# Interface mutations in an antibody Fv against a Paenibacillus nucleotidyltransferase domain-containing protein

A proline lay within the target site, its nonpolar ring next to a glycine, with a histidine, a tyrosine and several glutamates on the same surface. The target was a nucleotidyltransferase domain-containing protein from Paenibacillus, and the binder was an antibody Fv. All structures were predicted, and every statement about binding was inferred from them rather than measured.

Target sequence: MRSSEISNLNFLVEKEKLALAEVLHRIEGPFKVREAILFGSKARGDFEQESDIDLLVLTELEDHPENRHYLSDMLFDVNPCYEPPISVTYFNKDDWDSGKVLPTFKSNVLKDGVQVVF

Starting Fv: VH: QITLKESGPTLVKPTQTLTLTCTFSGFSMSTSEVEVSWIRQPPGKALEWLALIFWNGFTGNNPSLKSRLTVTKDTSKNQVVLTMTNMDPVDTATYYCARSKSFTSFAYWGQGTLVTVSS VL: DIQMTQSPSSLSTSVGDRVTITCRASQGISIYVAWYQQKPGKAPKLLIYEAKTLQSGVASRFSGSGSGTDFTFTISSLQPEDVATYFCQQMKRGSATFGQGTKLEIK

Predicted complex (target, then binder):
């Protein structure tokens, strides 16, 4: 899986890079984000102009409704300011590493994803 | 009206542990997605950020000091507590607590408390 | 660990003059810079956040600009009450770092 700083993500336009940076800035601390990975059509290079930006974050948080509510509320505030919308999926890093994630999903992310340096 | 106030000892001896309490009003960490930080300033010197605690209880620490620092909160009392171990005369400073939102800036500060470390 | 290099360290100028203070970050921090004013014996006061956004209640003669690594703070027309020390500050990656400060005096 290749790695890139946000400024060097050539498949994103400047407004998309700004949106990605803002989302990561807001969640890095309260989620204790350890890794961020772009996946989906944008990362594969088979995207349309209006395709969502699919972001996976590996965190120290466990899955919990309060964390999903925070994320939903934050994206509701950010996404109207930027087009296209950012979709965020999060997992606990230890769960990810230990295989408590669907093997097909993890395999596709590792194959096609771009690790974000932020 | 948002206010913060630092309290604790003003004189400690070398090697002792400092415990400071930030008591705040006008907001609650149970209903606001905010952070409370500890920041110090040695006399005549620059500000140095020490640590923070987020509303969800996660913390961040200055890497150069992280082994000495603990930050906790008591949301029901509107308090954040800093514990700093193994105090030394170079730790003499005014200690502030401050609030931020979305980790962007410190808009609200306490008045500060001077802590002197000497034998 | 992100260092903030602020310049100049001190500045003496006249009422009505334009004042410019700069900060450079050791790595890219996007727009996550704030500027503070501090008078002797007082806590810092937030003037500018997110590089260019004026804090509520702050006079319009204060402004900020920049992104990435290079940031500028400006007082368009210096007033007597602006005698203070000014600090830049970054907030990124769950930590904060302050510049060393610029002491501003009037000739």
């Amino acid at each position: 899986m290749r790695s890139s700083e946000i400024s060097n993500l050539n498949f994103l336009v400047e407004k998309e890079k700004l949106a990605l940076a803002e989302v990561l800035h807001r969640i890095e601390g309260p989620f204790k984000v350890r890794e961020a990975i772009l996946f989906g059509s944008k990362a594969r290079g088979d995207f349309e102009q209006e395709s969502d930006i699919d972001l996976l974050v590996l965190t120290e948080l466990e899955d919990h409704p309060e964390n999903r509510h925070y994320l939903s509320d934050m994206l509701f505030d950010v996404n109207p300011c930027y087009e296209p919308p950012i979709s965020v999926t999060y997992f606990n890093k230890d769960d990810w590493d230990s295989g408590k994630v669907l093997p097909t999903f993890k395999s596709n992310v590792l194959k096609d994803g771009v690790q974000v340096v932020f | 009206q948002i206010t913060l106030k630092e309290s604790g000892p003003t004189l400690v001896k070398p090697t002792q542990t400092l415990t400071l309490t930030c008591t705040f009003s006008g907001f609650s960490m149970s209903t606001s997605e905010v952070e409370v930080s500890w920041i110090r300033q040695p006399p005549g010197k620059a500000l140095e950020w020490l640590a923070l605690i987020f509303w969800n209880g996660f913390t961040g620490n200055n890497p150069s000091l992280k082994s000495r620092l603990t930050v906790t909160k008591d949301t029901s009392k509107n308090q954040v507590v800093l514990t700093m171990t193994n105090m030394d005369p170079v730790d003499t400073a005014t200690y502030y607590c401050a609030r931020s939102k979305s980790f962007t800036s410190f808009a609200y500060w306490g008045q500060g408390t001077l802590v002197t470390v000497s034998s | 660990d992100i260092q903030m290099t602020q310049s100049p360290s001190s500045l003496s100028t006249s009422v009505g003059d334009r004042v410019t203070i700069t900060c450079r970050a050791s790595q890219g921090i996007s727009i996550y810079v704030a500027w503070y004013q501090q008078k002797p014996g007082k806590a810092p006061k937030l003037l500018i956040y997110e590089a260019k956004t004026l804090q509520s209640g702050v006079a319009s003669r204060f402004s900020g600009s920049g992104s990435g690594t290079d940031f500028t703070f400006t007082i368009s027309s210096l007033q007597p009450e602006d005698v203070a020390t000014y600090f830049c500050q970054q907030m990124k990656r769950g930590s904060a770092t302050f510049g060393q400060g610029t002491k501003l005096e009037i000739k």

Binder residues are marked heavy or light and numbered sequentially along each chain, not by an antibody scheme; all other residues belong to the target. Each round was compared with the parent sequence, the best design up to that point.

## 1. Heavy N56F

Heavy N56F made the modelled interaction much weaker and was discarded. In CDR-H2, the asparagine had hydrogen-bonded to the backbone of target P30. A phenylalanine side chain cannot make that bond and needs more room. Either could explain the loss, although the variant could not be placed reliably on the target.

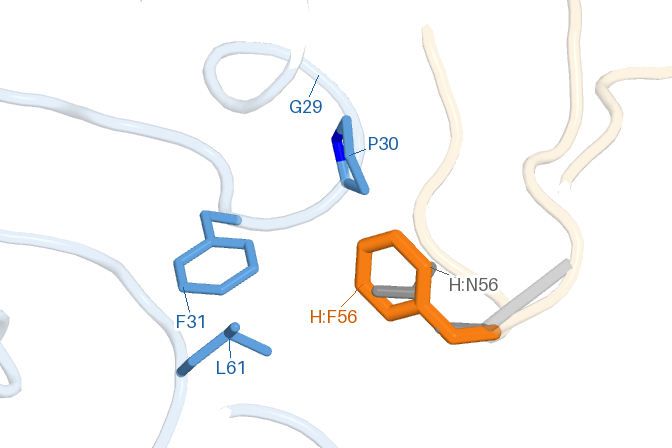
Heavy N56F is laid onto the parent's pose near target G29, P30, F31 and L61, with the old side chain gray, the new one orange and target residues blue. Dashes in these pictures mark polar contacts in a single prediction; some don't hold up in repeat predictions, and the text doesn't count them.

## 2. Heavy E33V

With heavy E33V, the modelled interface deteriorated, so the parent sequence stayed. The CDR-H1 glutamate had rested against target Y70. A short, branched valine may have fitted poorly beside that ring, but its position was too uncertain to confirm this.

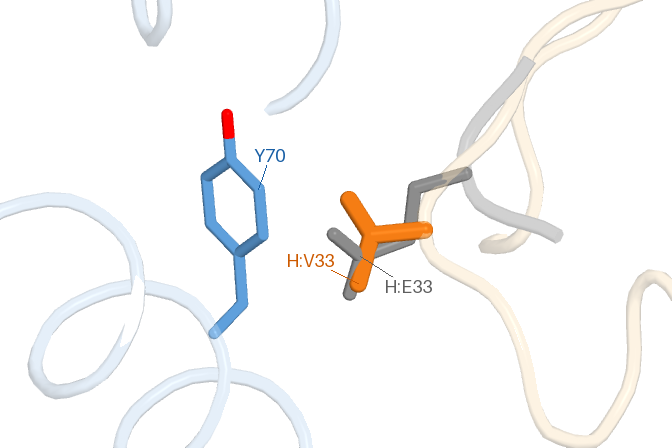
Heavy E33V is shown beside target Y70.

## 3. Light R93L

Light R93L was expected to reduce affinity sharply and was not kept. The CDR-L3 arginine had lain against target E28 and F118, hydrogen-bonding to E28 through its own backbone and also to the backbone of F118. No dependable binding geometry emerged for the variant. Leucine probably lacked the reach and positive charge that suited this acidic patch.

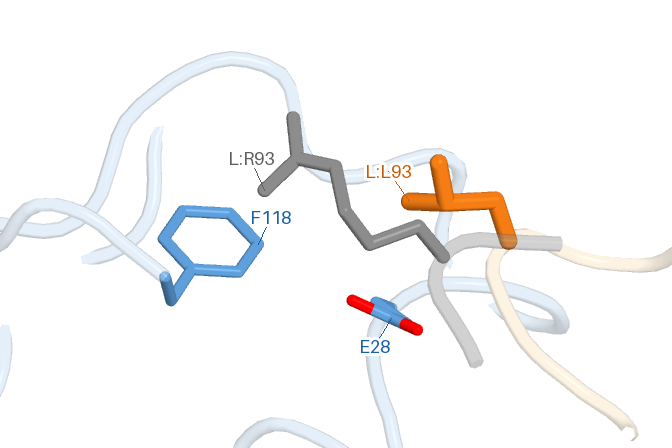
Light R93L is shown with target E28 and F118.

## 4. Heavy S102I and light Y32V

Together, heavy S102I and light Y32V weakened the modelled interaction greatly, and both were dropped. The CDR-H3 serine had only grazed target H25, whereas the CDR-L1 tyrosine had packed against it. Losing the aromatic ring was a plausible cause, but the new contacts were unresolved and the mutations' effects could not be separated.

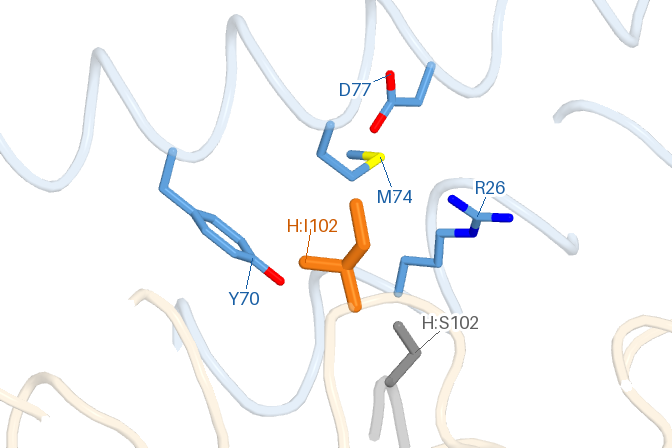
Heavy S102I is shown among target R26, Y70, M74 and D77.

## 5. Heavy F58K

The CDR-H2 mutation heavy F58K was expected to reduce affinity, leaving the parent sequence unchanged. The phenylalanine had contacted target F31, K32, E60 and L61. The lysine's placement was uncertain, but a positive charge may have been unwelcome beside K32 and the nonpolar side chains, despite the nearby E60.

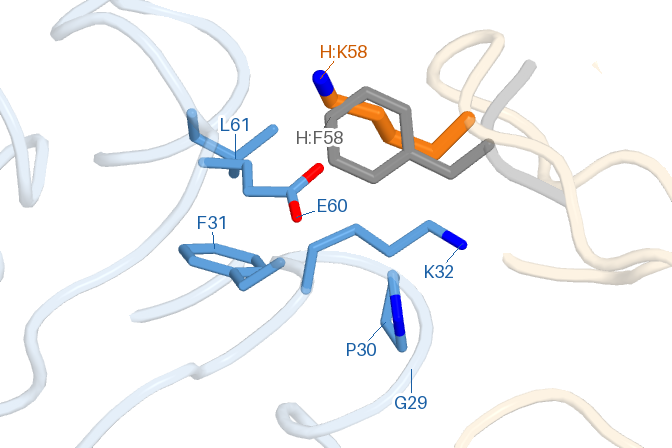
Heavy F58K is shown with target G29, P30, F31, K32, E60 and L61.

## 6. Light S30I

Light S30I improved the modelled interface and entered the parent sequence. The CDR-L1 serine had made no lasting contact, while isoleucine brushed target I6. A little added nonpolar contact may have helped, though so light a touch explained the gain only partly. Elsewhere, heavy E33 now lay near the similarly charged target D77.

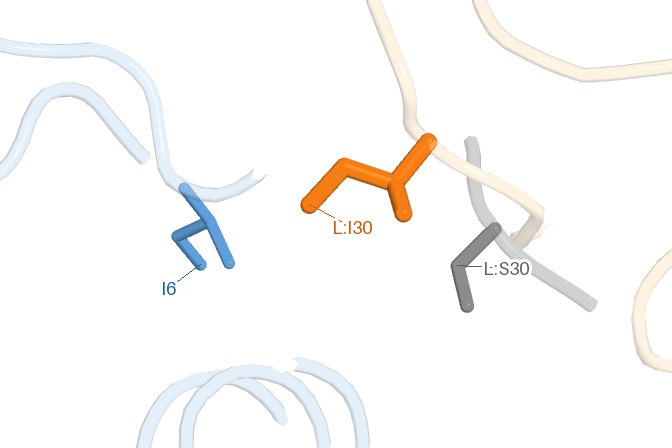
Light S30I is shown next to target I6.

## 7. Light Y32T

After light Y32T, the modelled interface deteriorated severely, and the tyrosine was retained. In the current parent sequence it had hydrogen-bonded to the backbone of target A21 and leaned on H25. The variant had no trustworthy pose. Threonine kept a hydroxyl but was probably too short to replace the ring and its reach.

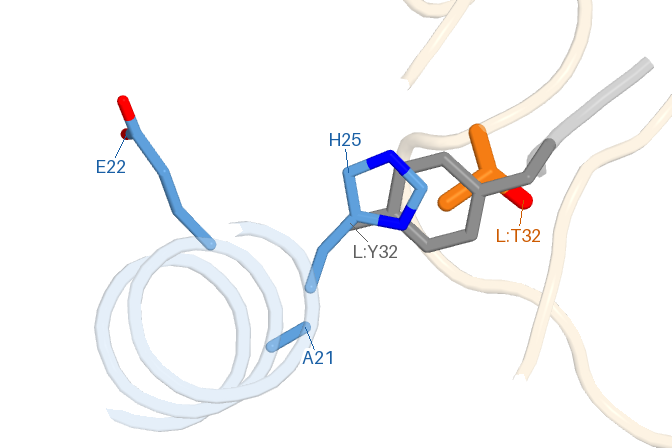
Light Y32T is shown with target A21, E22 and H25.

## 8. Heavy F54Y

Heavy F54Y was expected to enhance affinity and was carried forward. Both the old and new CDR-H2 rings lay over target G29 and P30, where glycine leaves room for a close approach and proline offers a good partner for an aromatic face. The added hydroxyl made no identified bond, so the contacts did not explain the gain.

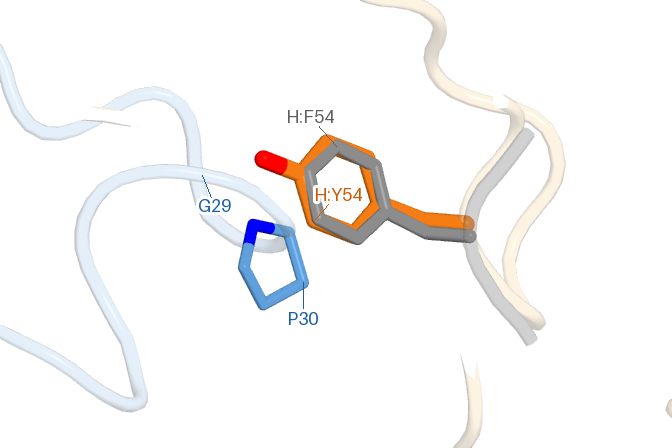
Heavy F54Y is shown against target G29 and P30.

## 9. Heavy Y54V

At the same position, heavy Y54V left the modelled interaction far weaker, so tyrosine stayed. The variant could not be positioned with confidence. Because phenylalanine and tyrosine had both covered target G29 and P30, this surface appeared to need a broad ring that valine could not supply.

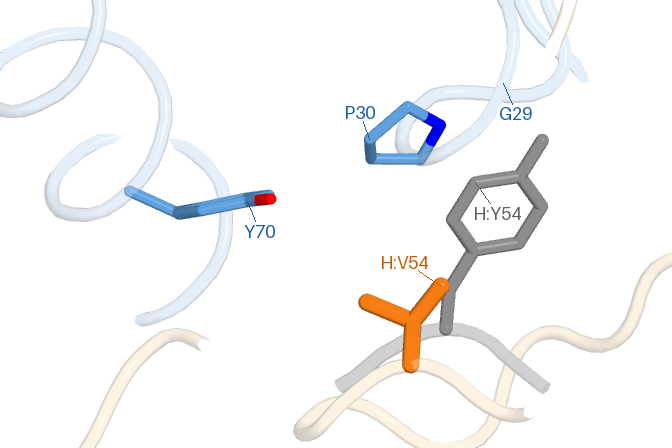
Heavy Y54V is shown near target G29, P30 and Y70.

## 10. Heavy E33G and heavy F103S

When heavy E33G and heavy F103S were combined, the modelled interaction got stronger, and both joined the parent sequence. Glycine gave up most of the glutamate's contact with target Y70 but removed a negative charge near D73. In CDR-H3, serine preserved the phenylalanine's backbone hydrogen bond to target H25 and also nestled against that residue.

Neighbouring contacts shifted too. Heavy S32 met target Y70, heavy S102 hydrogen-bonded to it, and light Y32 packed against E22, while heavy F58 lost contact with P30. Less repulsion and a closer fit may both have contributed, but neither mutation could be credited alone. Valine at heavy position 33 had also removed the charge, without benefit.

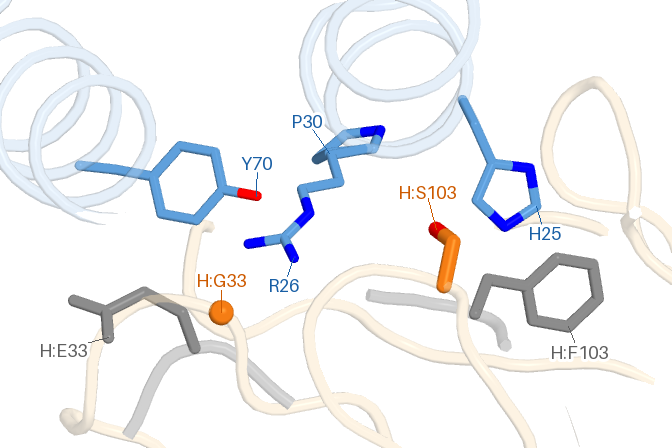
Heavy F103S and heavy E33G are shown with target H25, R26, P30 and Y70.

## 11. Heavy S102Y

Heavy S102Y left the modelled interface essentially unchanged and was not adopted. Serine had contacted target R26 and hydrogen-bonded to Y70. Tyrosine lost that bond but spread across R26, Y70 and M74, so broader packing may have offset the missing polar interaction.

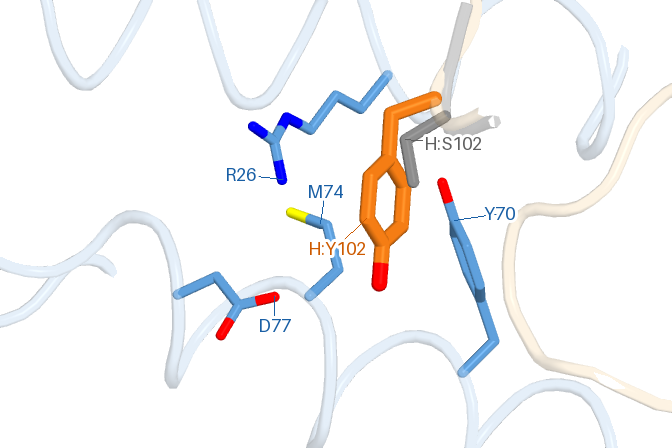
Heavy S102Y is shown among target R26, Y70, M74 and D77.

## 12. Light Y32N

Light Y32N was expected to reduce affinity and was set aside. Tyrosine had packed against target E22 and H25, hydrogen-bonding to both the side chain and backbone of E22. Asparagine touched and bonded to H25 but no longer engaged E22.

Light I31 gained contact with target A21 and E22, as did heavy F58 with F31. However, light I30 left A21, and heavy S102 lost its hold on R26 and Y70. The new contacts apparently did not make up for these losses and the missing ring.

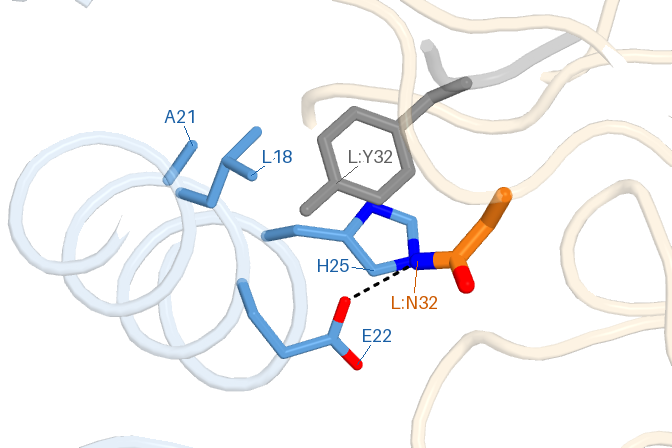
Light Y32N is shown with target L18, A21, E22 and H25.

## 13. Heavy N56R and heavy S102Q

Pairing heavy N56R with heavy S102Q caused the modelled interface to deteriorate sharply, and neither was kept. The asparagine had hydrogen-bonded to target N67 and the P30 backbone; the serine had touched R26 and bonded to Y70. The new contacts could not be established. Earlier rounds suggested that heavy position 56 tolerated bulk less well than heavy position 102, making arginine the likelier cause, though it was not tested alone.

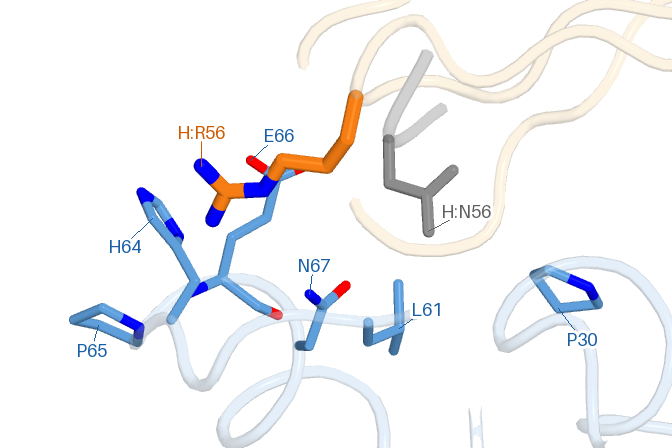
Heavy N56R is laid onto the parent's pose near target P30, L61, H64, P65, E66 and N67.

## 14. Heavy W55L

With heavy W55L, the modelled interaction got weaker, and tryptophan remained. Its large ring system in CDR-H2 had spanned target P30, E66 and Y70, whereas leucine reached only Y70. Heavy N56 gained contact with Y70, but heavy S102 lost its hydrogen bond there and heavy S103 its packing against H25. The tryptophan may therefore also have helped to seat CDR-H3.

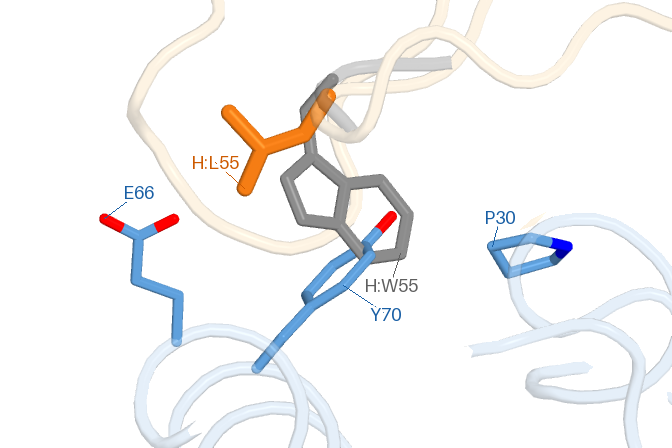
Heavy W55L is shown with target P30, E66 and Y70.

## 15. Heavy F58V

Heavy F58V improved the modelled interface and was accepted. Valine maintained the phenylalanine's contacts with target K32 and L61 and added P30, although heavy T59 lost a backbone hydrogen bond to K32. Taken with the lysine result, this suggested that a compact nonpolar side chain suited the position.

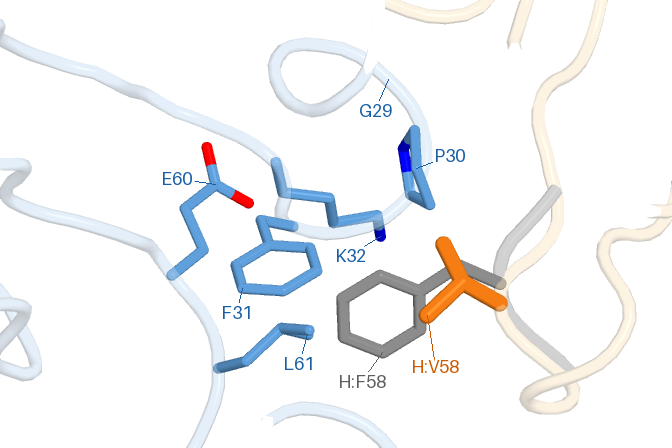
Heavy F58V is shown with target G29, P30, F31, K32, E60 and L61.

## Final design

The best design came from round 15 and carried heavy E33G, F54Y, F58V and F103S together with light S30I. Its interface was confidently predicted, and its modelled interaction was far stronger than that of the starting Fv.

Final Fv: VH: QITLKESGPTLVKPTQTLTLTCTFSGFSMSTSGVEVSWIRQPPGKALEWLALIYWNGVTGNNPSLKSRLTVTKDTSKNQVVLTMTNMDPVDTATYYCARSKSSTSFAYWGQGTLVTVSS VL: DIQMTQSPSSLSTSVGDRVTITCRASQGIIIYVAWYQQKPGKAPKLLIYEAKTLQSGVASRFSGSGSGTDFTFTISSLQPEDVATYFCQQMKRGSATFGQGTKLEIK

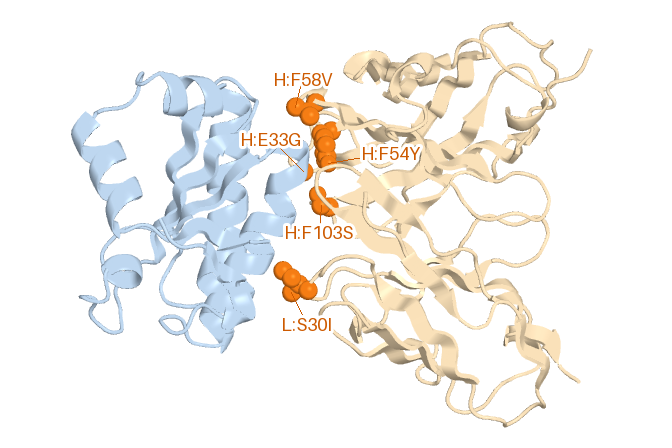
The whole final complex is shown with the target pale blue, the binder pale orange and the side chains that differ from the start as orange spheres.

## What the target wanted from a binder

Around target P30, the predictions favored aromatic rings at heavy positions 54 and 55, a small hydrogen-bonding asparagine at heavy 56 and a compact nonpolar residue at heavy 58. On the light chain, they favored Y32 against target E22 and H25, R93 at target E28, and nonpolar I30 near target A21. Small residues at heavy 33 and 103 were favored as a pair, while heavy 102 accepted either serine or tyrosine beside target R26 and Y70.

The predictions argued against replacing the rings at heavy 54, heavy 55 or light 32 with smaller side chains. They also disfavored bulk at heavy 56, lysine at heavy 58, valine at heavy 33 and leucine in place of light R93.